Student: The target is the ribonuclease P protein component from Actinomycetota, possibly just one domain: MLARAHRMRDGDAFRHTMRRGTKGVAPTLVVHAVTAPEPADSSVGFVVSKAVGSAVDRNRVKRRLRHLMRDRIDDLQDPTWVVVRALPPAAQAPSSSLSRDLDRAMTRALNGRRR

The starting nanobody, also numbered sequentially along its chain, is: EVQLQASGGGFVQPGGSLRLSCAASGATFRLNMMGWFRQAPGKEREFVSAITSEIPDLHYYADSVKGRFTISRDNSKNTVYLQMNSLRAEDTATYYCAWLDLSSPFPDEDYWGQGTQVTVSS

This is the structural model for those sequences.
Amino acid sequence: MLARAHRMRDGDAFRHTMRRGTKGVAPTLVVHAVTAPEPADSSVGFVVSKAVGSAVDRNRVKRRLRHLMRDRIDDLQDPTWVVVRALPPAAQAPSSSLSRDLDRAMTRALNGRRR
Amino acid sequence: EVQLQASGGGFVQPGGSLRLSCAASGATFRLNMMGWFRQAPGKEREFVSAITSEIPDLHYYADSVKGRFTISRDNSKNTVYLQMNSLRAEDTATYYCAWLDLSSPFPDEDYWGQGTQVTVSS
């Protein structure tokens, strides 16, 4: 379970991360990442639009992505704001595909930051 | 603003083929995903296939259409195509093209075409 302290709840943080962050794209999701401004800790937000499916589908996708991010957010070396946007294929994707896509997208987004 | 023009629907017998196309115009150069969704009467809209604007193409298919449908994209024309082979009665639906802005912090601004009818019947 993703700790409450790491859950992004501030709309300005979402907007900043999505506008100023670097992106990593995968078939089921997009990751946006930006270095968190001091003194903020790492946090992760999730965006699941109506294009993904019904409210039940969207909630299930969000829950699955929160689970997958639990261990990943704690492994970041620097404080990072992360937004994970689910794409429509995520609703039907098996957990192994979501996990693989998340790793790929995270790596791409985090590596873009170092430039 | 993005505007979508979908075409290529029609009436076909089981086992037949159709090719759908969707041309996008307007501010279309941003990072995006274009795709096809379908809705049969009395059912919820379901995902069919999508392709991103990146090269090489990242693309995905719903399990129900894998091996039968092929999505492709011509970025010079801002157009996506869905080649639908081995059509079945359960493929009957209105097919909608969508353009999803992957660069926007506000995903509520997805763009949708008017739909094109595909009917598979003997």

Where do they meet?

Tutor: The site spans target strands carrying Lys23, Val25, Val30, His32 and Arg85, helical residues including Met18, Ala51 and Pro88, and loop residues such as Ser49 and Leu87. The binder uses all three CDR loops and part of its framework. Every structure and binding effect here is computed, not measured.

Student: If Leu100Glu is made in the binder's CDR3, does binding suffer?

Tutor: Yes, it is predicted to suffer. Leu100 rests against the target's Ala51 and Pro88, whereas the glutamate variant has no reliable pose. A charge probably suits that nonpolar patch poorly. The starting design remains the baseline, our best so far.

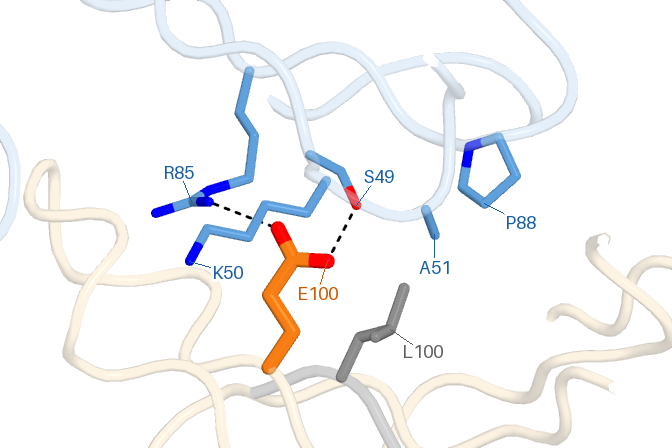
Leu100Glu near target Ala51, Arg85 and Pro88, with the old side chain gray, the new one orange and target residues blue. These views use one predicted model apiece and draw its polar contacts as dashes; some don't hold up in repeat predictions, and the text doesn't count them.

Student: Is Pro105Lys, also in CDR3, harmful or helpful?

Tutor: Harmful, the predictions suggest. Pro105 touches the target's Met18, and with lysine no convincing pose emerges. A flexible, positive side chain may be unwelcome on this arginine-rich helix.

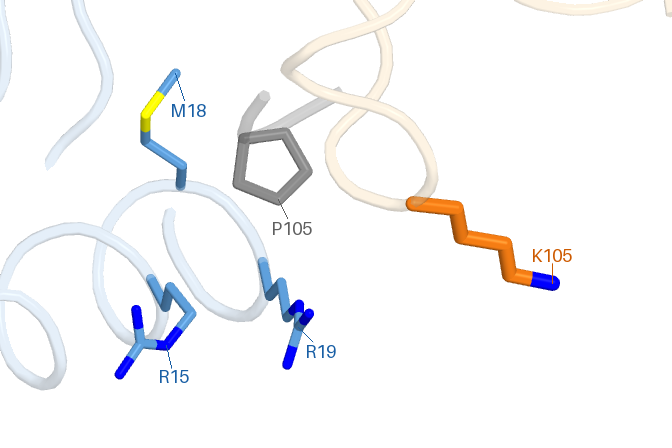
Pro105Lys laid onto the earlier pose, beside target Arg15, Met18 and Arg19.

Student: Suppose Ser104Ala is introduced into that loop. What happens?

Tutor: Probably little change in predicted binding. Either residue only grazes the target's Met18 and Arg85, so the hydroxyl seems dispensable. Binder Phe106 gains target Phe14 while Pro105 loses Met18, and the baseline stays.

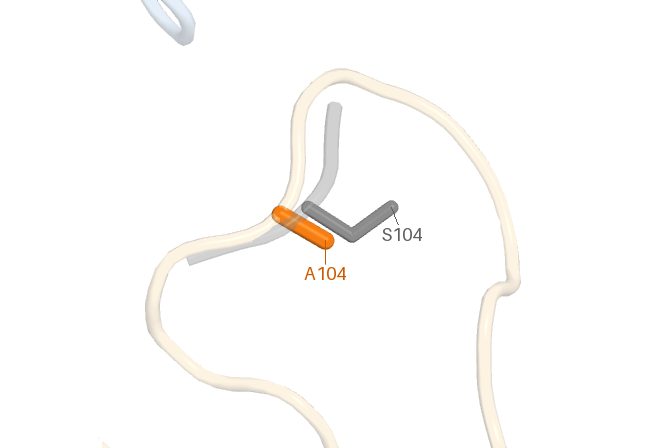
Ser104Ala, with no target residue close enough to draw.

Student: What verdict would you give Thr52Ile + Glu54Asp in CDR2?

Tutor: Favourable; predicted binding goes up, and both substitutions enter the baseline. Thr52 only brushes the target's Val25, while the more hydrophobic isoleucine settles against it. Neither acid at 54 makes a lasting contact here. Better packing is a plausible cause, but the pair's effects cannot be separated.

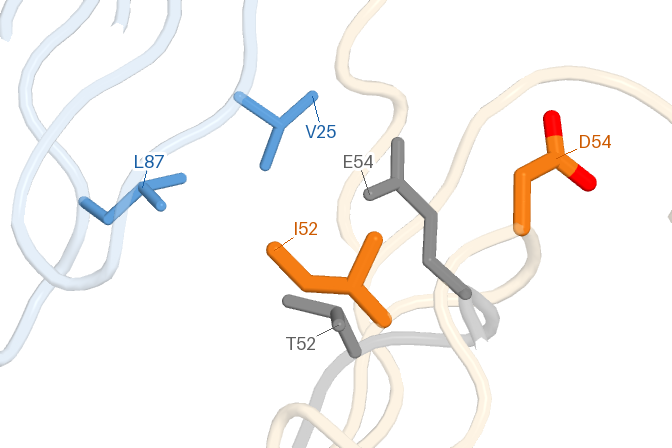
Thr52Ile + Glu54Asp with target Val25 and Leu87.

Student: Does the CDR3 variant Pro105Val + Phe106His bind more tightly than the baseline?

Tutor: No, about as tightly in the prediction, so neither is kept. Pro105 now lies against the target's Phe14, Arg15 and Met18, and valine retains the latter two. Histidine gives up Phe106's contact with Arg15, while binder Leu102 gains a backbone hydrogen bond to Arg85. A compact nonpolar replacement at 105 seems tolerable, at least in this pairing.

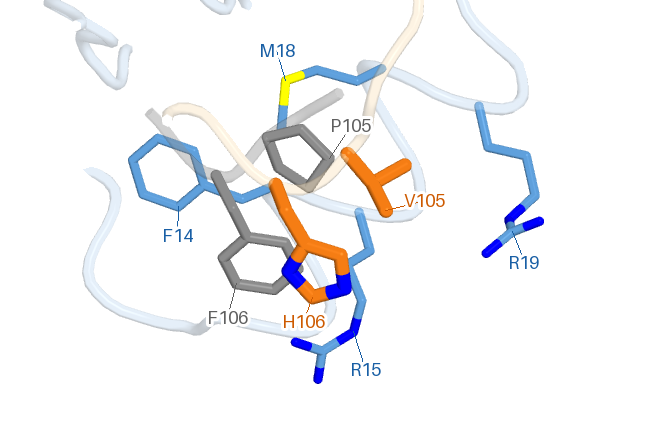
Pro105Val + Phe106His with target Phe14, Arg15, Met18 and Arg19.

Student: If Asn32Tyr is made in CDR1, does binding suffer?

Tutor: No, it is actually predicted to improve, and Tyr32 joins the baseline. Neither residue touches the target consistently, so contacts don't explain the gain.

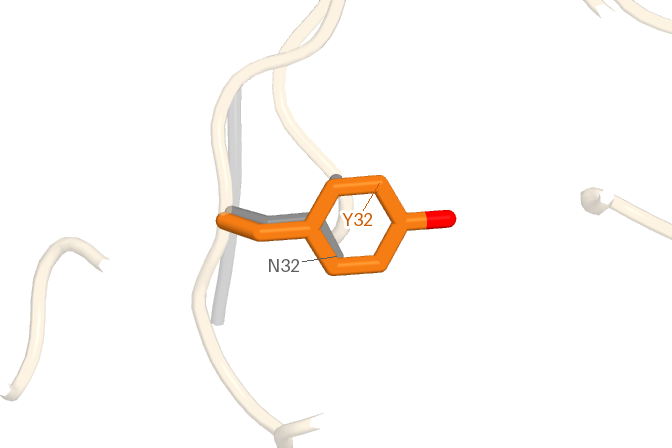
Asn32Tyr, with no target residue near enough to show.

Student: Is Leu31Phe + Leu100Glu, in CDR1 and CDR3, harmful or helpful?

Tutor: Harmful, going by the prediction, so the pair is dropped. Phe31 extends leucine's contact with target Lys23 to Val25, Val30 and His32. Glu100 trades Ala51 and Pro88 for a hydrogen bond to Ser49 and a salt bridge with Arg85, and binder Met33 and Leu102 lose target Leu87. Round one makes glutamate the suspect, but this pair cannot assign blame.

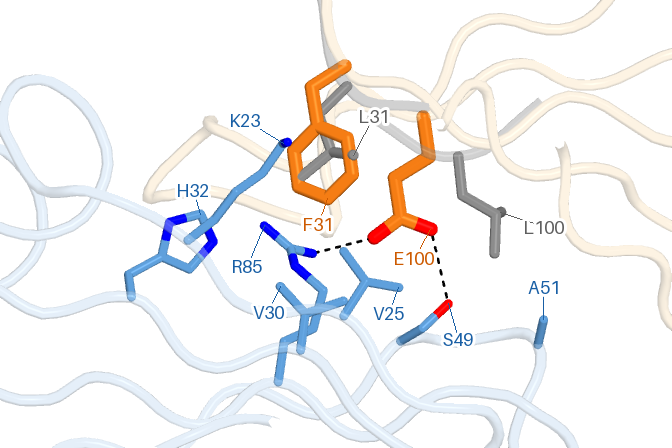
Leu31Phe + Leu100Glu with target Lys23, Val25, Val30, His32, Ser49, Ala51 and Arg85.

Student: Suppose Leu58Ile is introduced into CDR2. What happens to binding?

Tutor: It is expected to weaken, leaving the baseline unchanged. Leu58 has no stable contact in this baseline, while isoleucine reaches the target's Val25. However, binder Ile55 loses Val25, Met33 loses Leu87, and Asp110 loses its salt bridge with Arg85. Despite some gains elsewhere, the new contact may come at the expense of existing ones.

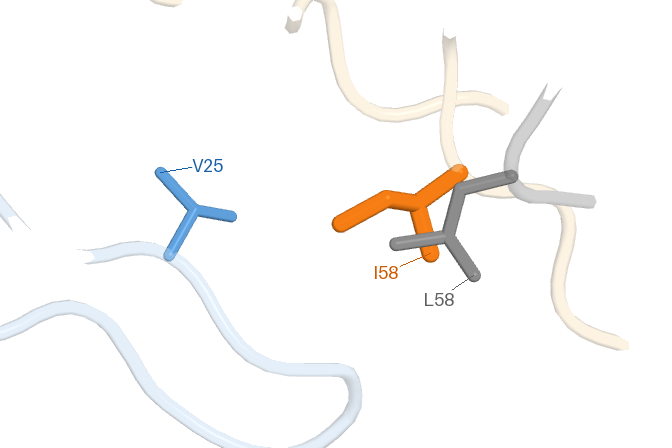
Leu58Ile beside target Val25.

Student: What verdict would you give Leu102Ile in CDR3?

Tutor: Unfavourable; predicted binding falls sharply. Both side chains lie against the target's Arg85 and Leu87, but the backbone hydrogen bond moves from His32 to Arg85. Binder Asp101 and Asp110 lose their bonds to Arg85, and Pro107 leaves Ser49. Branching closer to the backbone may distort the loop.

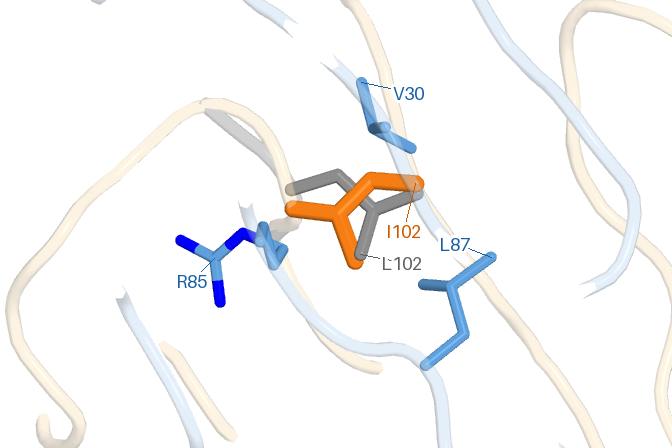
Leu102Ile with target Val30, Arg85 and Leu87.

Student: Does Leu102Met + Pro105Arg bind more tightly than the baseline?

Tutor: No, it is predicted to bind far less tightly. Leu102 normally meets the target's His32, Arg85 and Leu87, and Pro105 the helix around Met18, but this variant has no trustworthy pose. Arginine echoes the earlier lysine, though either substitution could be responsible.

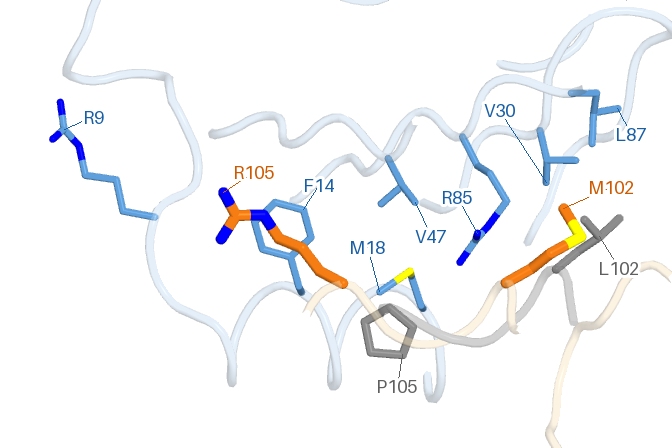
Leu102Met + Pro105Arg with target residues including Phe14, Met18, Arg85 and Leu87.

Student: If Leu100Glu alone is made in the present baseline, does binding suffer?

Tutor: Yes, severely, according to the prediction. Glutamate again bonds to the target's Ser49 and Arg85 and abandons Ala51 and Pro88, while binder Met33, Ile55 and Pro107 lose contacts. Even a salt bridge apparently cannot repay the lost nonpolar packing.

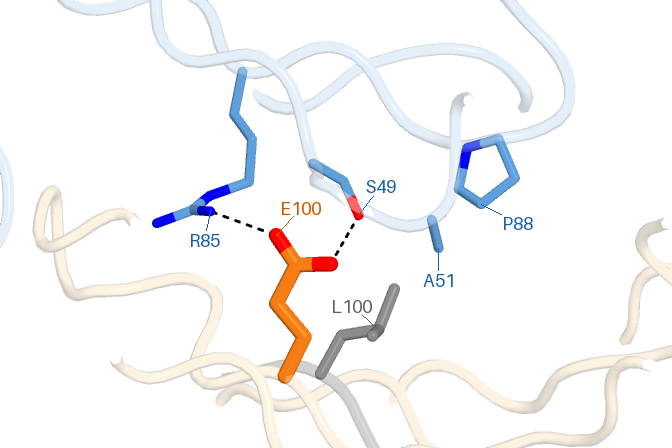
Leu100Glu with target Ser49, Ala51, Arg85 and Pro88.

Student: Is Asp54Asn + Ser103Gly, in CDR2 and CDR3, harmful or helpful?

Tutor: Harmful in the model, so neither stays. In this baseline Asp54 forms a salt bridge with the target's Lys23, which neutral asparagine cannot. Position 103 only skims the target around Met18 and His32 either way, and binder Ile55, Tyr60 and Asp110 lose contacts. The missing charge or a floppier loop could each matter.

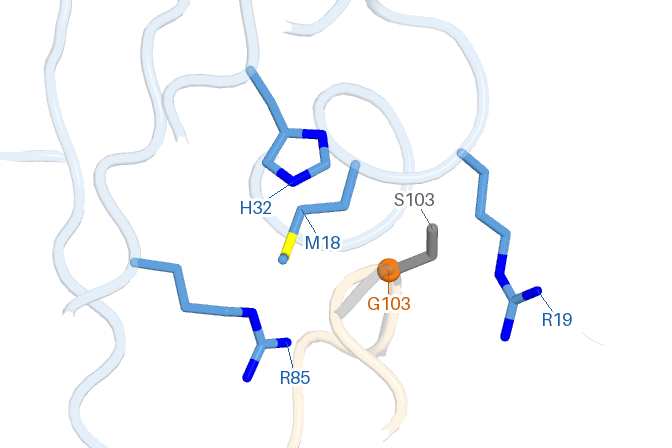
Ser103Gly with target Met18, Arg19, His32 and Arg85.

Student: Suppose Leu31Phe is introduced by itself. What happens?

Tutor: Predicted binding improves, and this becomes the baseline. Leucine reaches only the target's Lys23, whereas the broad aromatic ring also covers Val25, Val30 and His32, probably burying more of the strand surface. Binder Leu102 gains a backbone hydrogen bond to Arg85 as Asp110 loses its salt bridge there. So the setback in round seven points to Glu100.

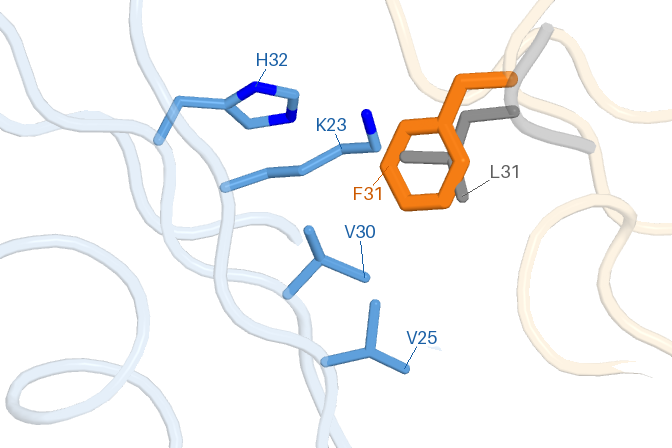
Leu31Phe with target Lys23, Val25, Val30 and His32.

Student: What verdict would you give Ser103Val + Pro105Ser in CDR3?

Tutor: Unfavourable; computed binding drops steeply. Position 103 stays marginal, with valine just brushing the target's Met18. Ser105 merely grazes Arg15 and Met18, where proline fits against both and Phe14. Losing that nonpolar contact is a plausible cause, though valine may contribute.

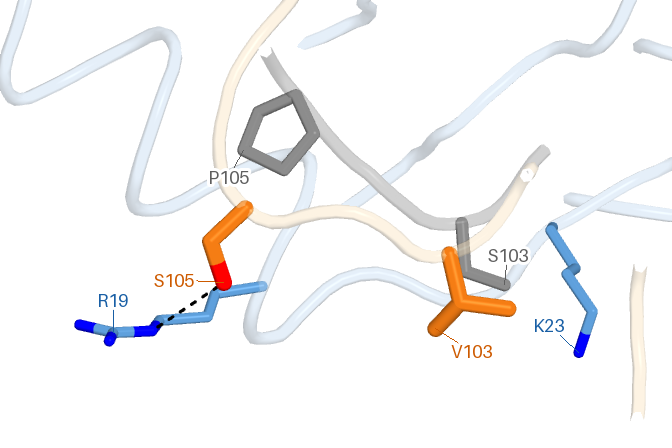
Ser103Val + Pro105Ser near target Arg19 and Lys23, with the old binder laid onto the new pose.

Student: Does Asp101Glu + Ser103Asp, in the same loop, bind more tightly than the baseline?

Tutor: No, far less tightly in the prediction, and the pose changes. Asp101's backbone hydrogen bond to the target's Arg85 disappears, and Glu101 only brushes Lys50. Asp103, replacing a scarcely engaged serine, hydrogen-bonds to target Val48 and forms salt bridges with target Arg58 and Lys62. Attractive charge pairs in another pose need not make a better interface.

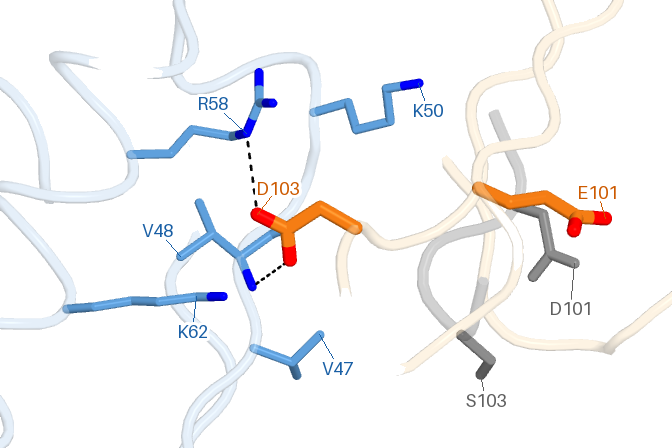
Asp101Glu + Ser103Asp near target Val48, Lys50, Arg58 and Lys62, with the old binder laid onto the new pose.

Student: If Asp110Arg is made in CDR3, does binding suffer?

Tutor: Yes, it is predicted to suffer badly. Asp110 hydrogen-bonds to the target's Ser49, while arginine lies against Lys50 and Ala51 instead. Binder Leu100 loses Ala51, Phe37 loses Pro88, and Tyr60 loses Leu87. A bulky positive group on this basic surface probably disturbs the surrounding fit.

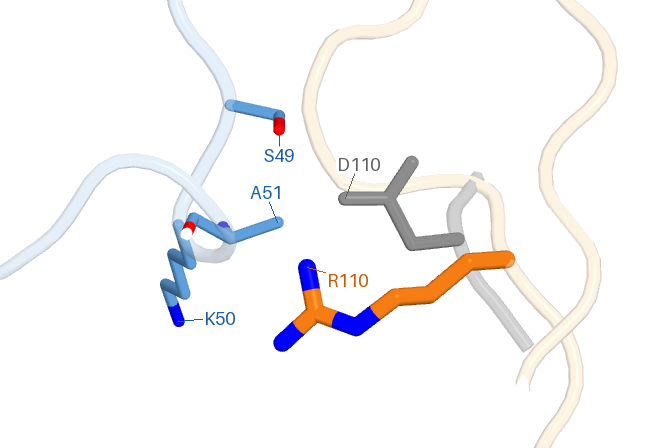
Asp110Arg with target Ser49, Lys50 and Ala51.

Student: Is Met33Lys in CDR1 harmful or helpful?

Tutor: Very harmful, by the prediction. Met33 nestles against the target's Leu87 and Pro88, and the lysine variant yields no dependable pose. Lysine is similarly long, but its charge is probably costly to bury there.

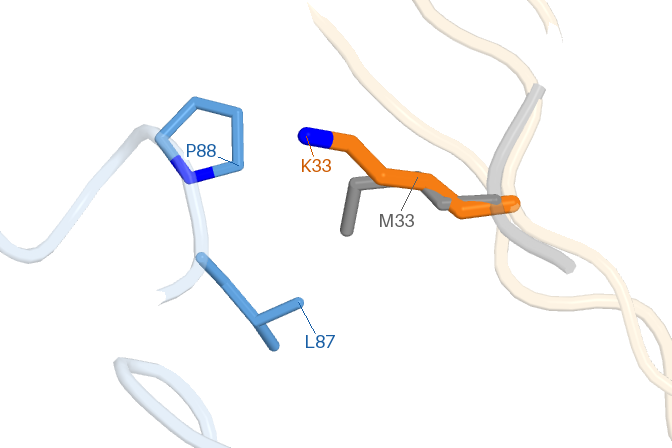
Met33Lys laid onto the earlier pose, beside target Leu87 and Pro88.

Student: Which design comes out best overall?

Tutor: The one carrying Leu31Phe + Asn32Tyr + Thr52Ile + Glu54Asp: EVQLQASGGGFVQPGGSLRLSCAASGATFRFYMMGWFRQAPGKEREFVSAIISDIPDLHYYADSVKGRFTISRDNSKNTVYLQMNSLRAEDTATYYCAWLDLSSPFPDEDYWGQGTQVTVSS

It is predicted to bind far better than the starting design, although confidence in its modelled interface is only moderate.

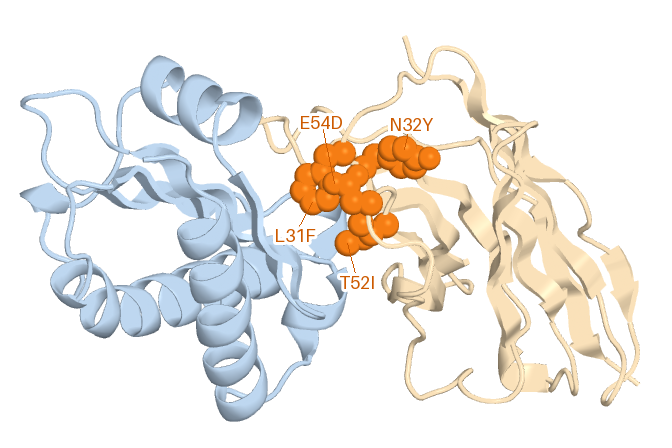
The final complex, with the target pale blue, the binder pale orange and side chains that differ from the start as orange spheres.

Student: So what does this target want from a binder?

Tutor: The predictions favour nonpolar packing with carefully placed acids. The binder's Phe31 covers the target's strands around Val25 and Val30, while Met33 and Leu100, with framework Phe37, Phe47, Tyr60 and Trp112, cover the patch formed by Ala51, Leu87, Pro88 and Pro89. In CDR3 they favour leucine at 102, backbone hydrogen bonds to target Arg85, and a compact nonpolar residue such as proline at 105, facing Met18.

Among the acids, binder Asp54 pairs with target Lys23, Asp108 with Lys50, and Asp110 with Ser49. Ile52 and Asp54 are supported as a pair, and Tyr32 helps for reasons the contacts don't reveal.

The predictions argue against glutamate at 100, positive charges at 33, 105 or 110, and isoleucine at 58 or 102. Above all, they discourage giving up established nonpolar packing for a new salt bridge.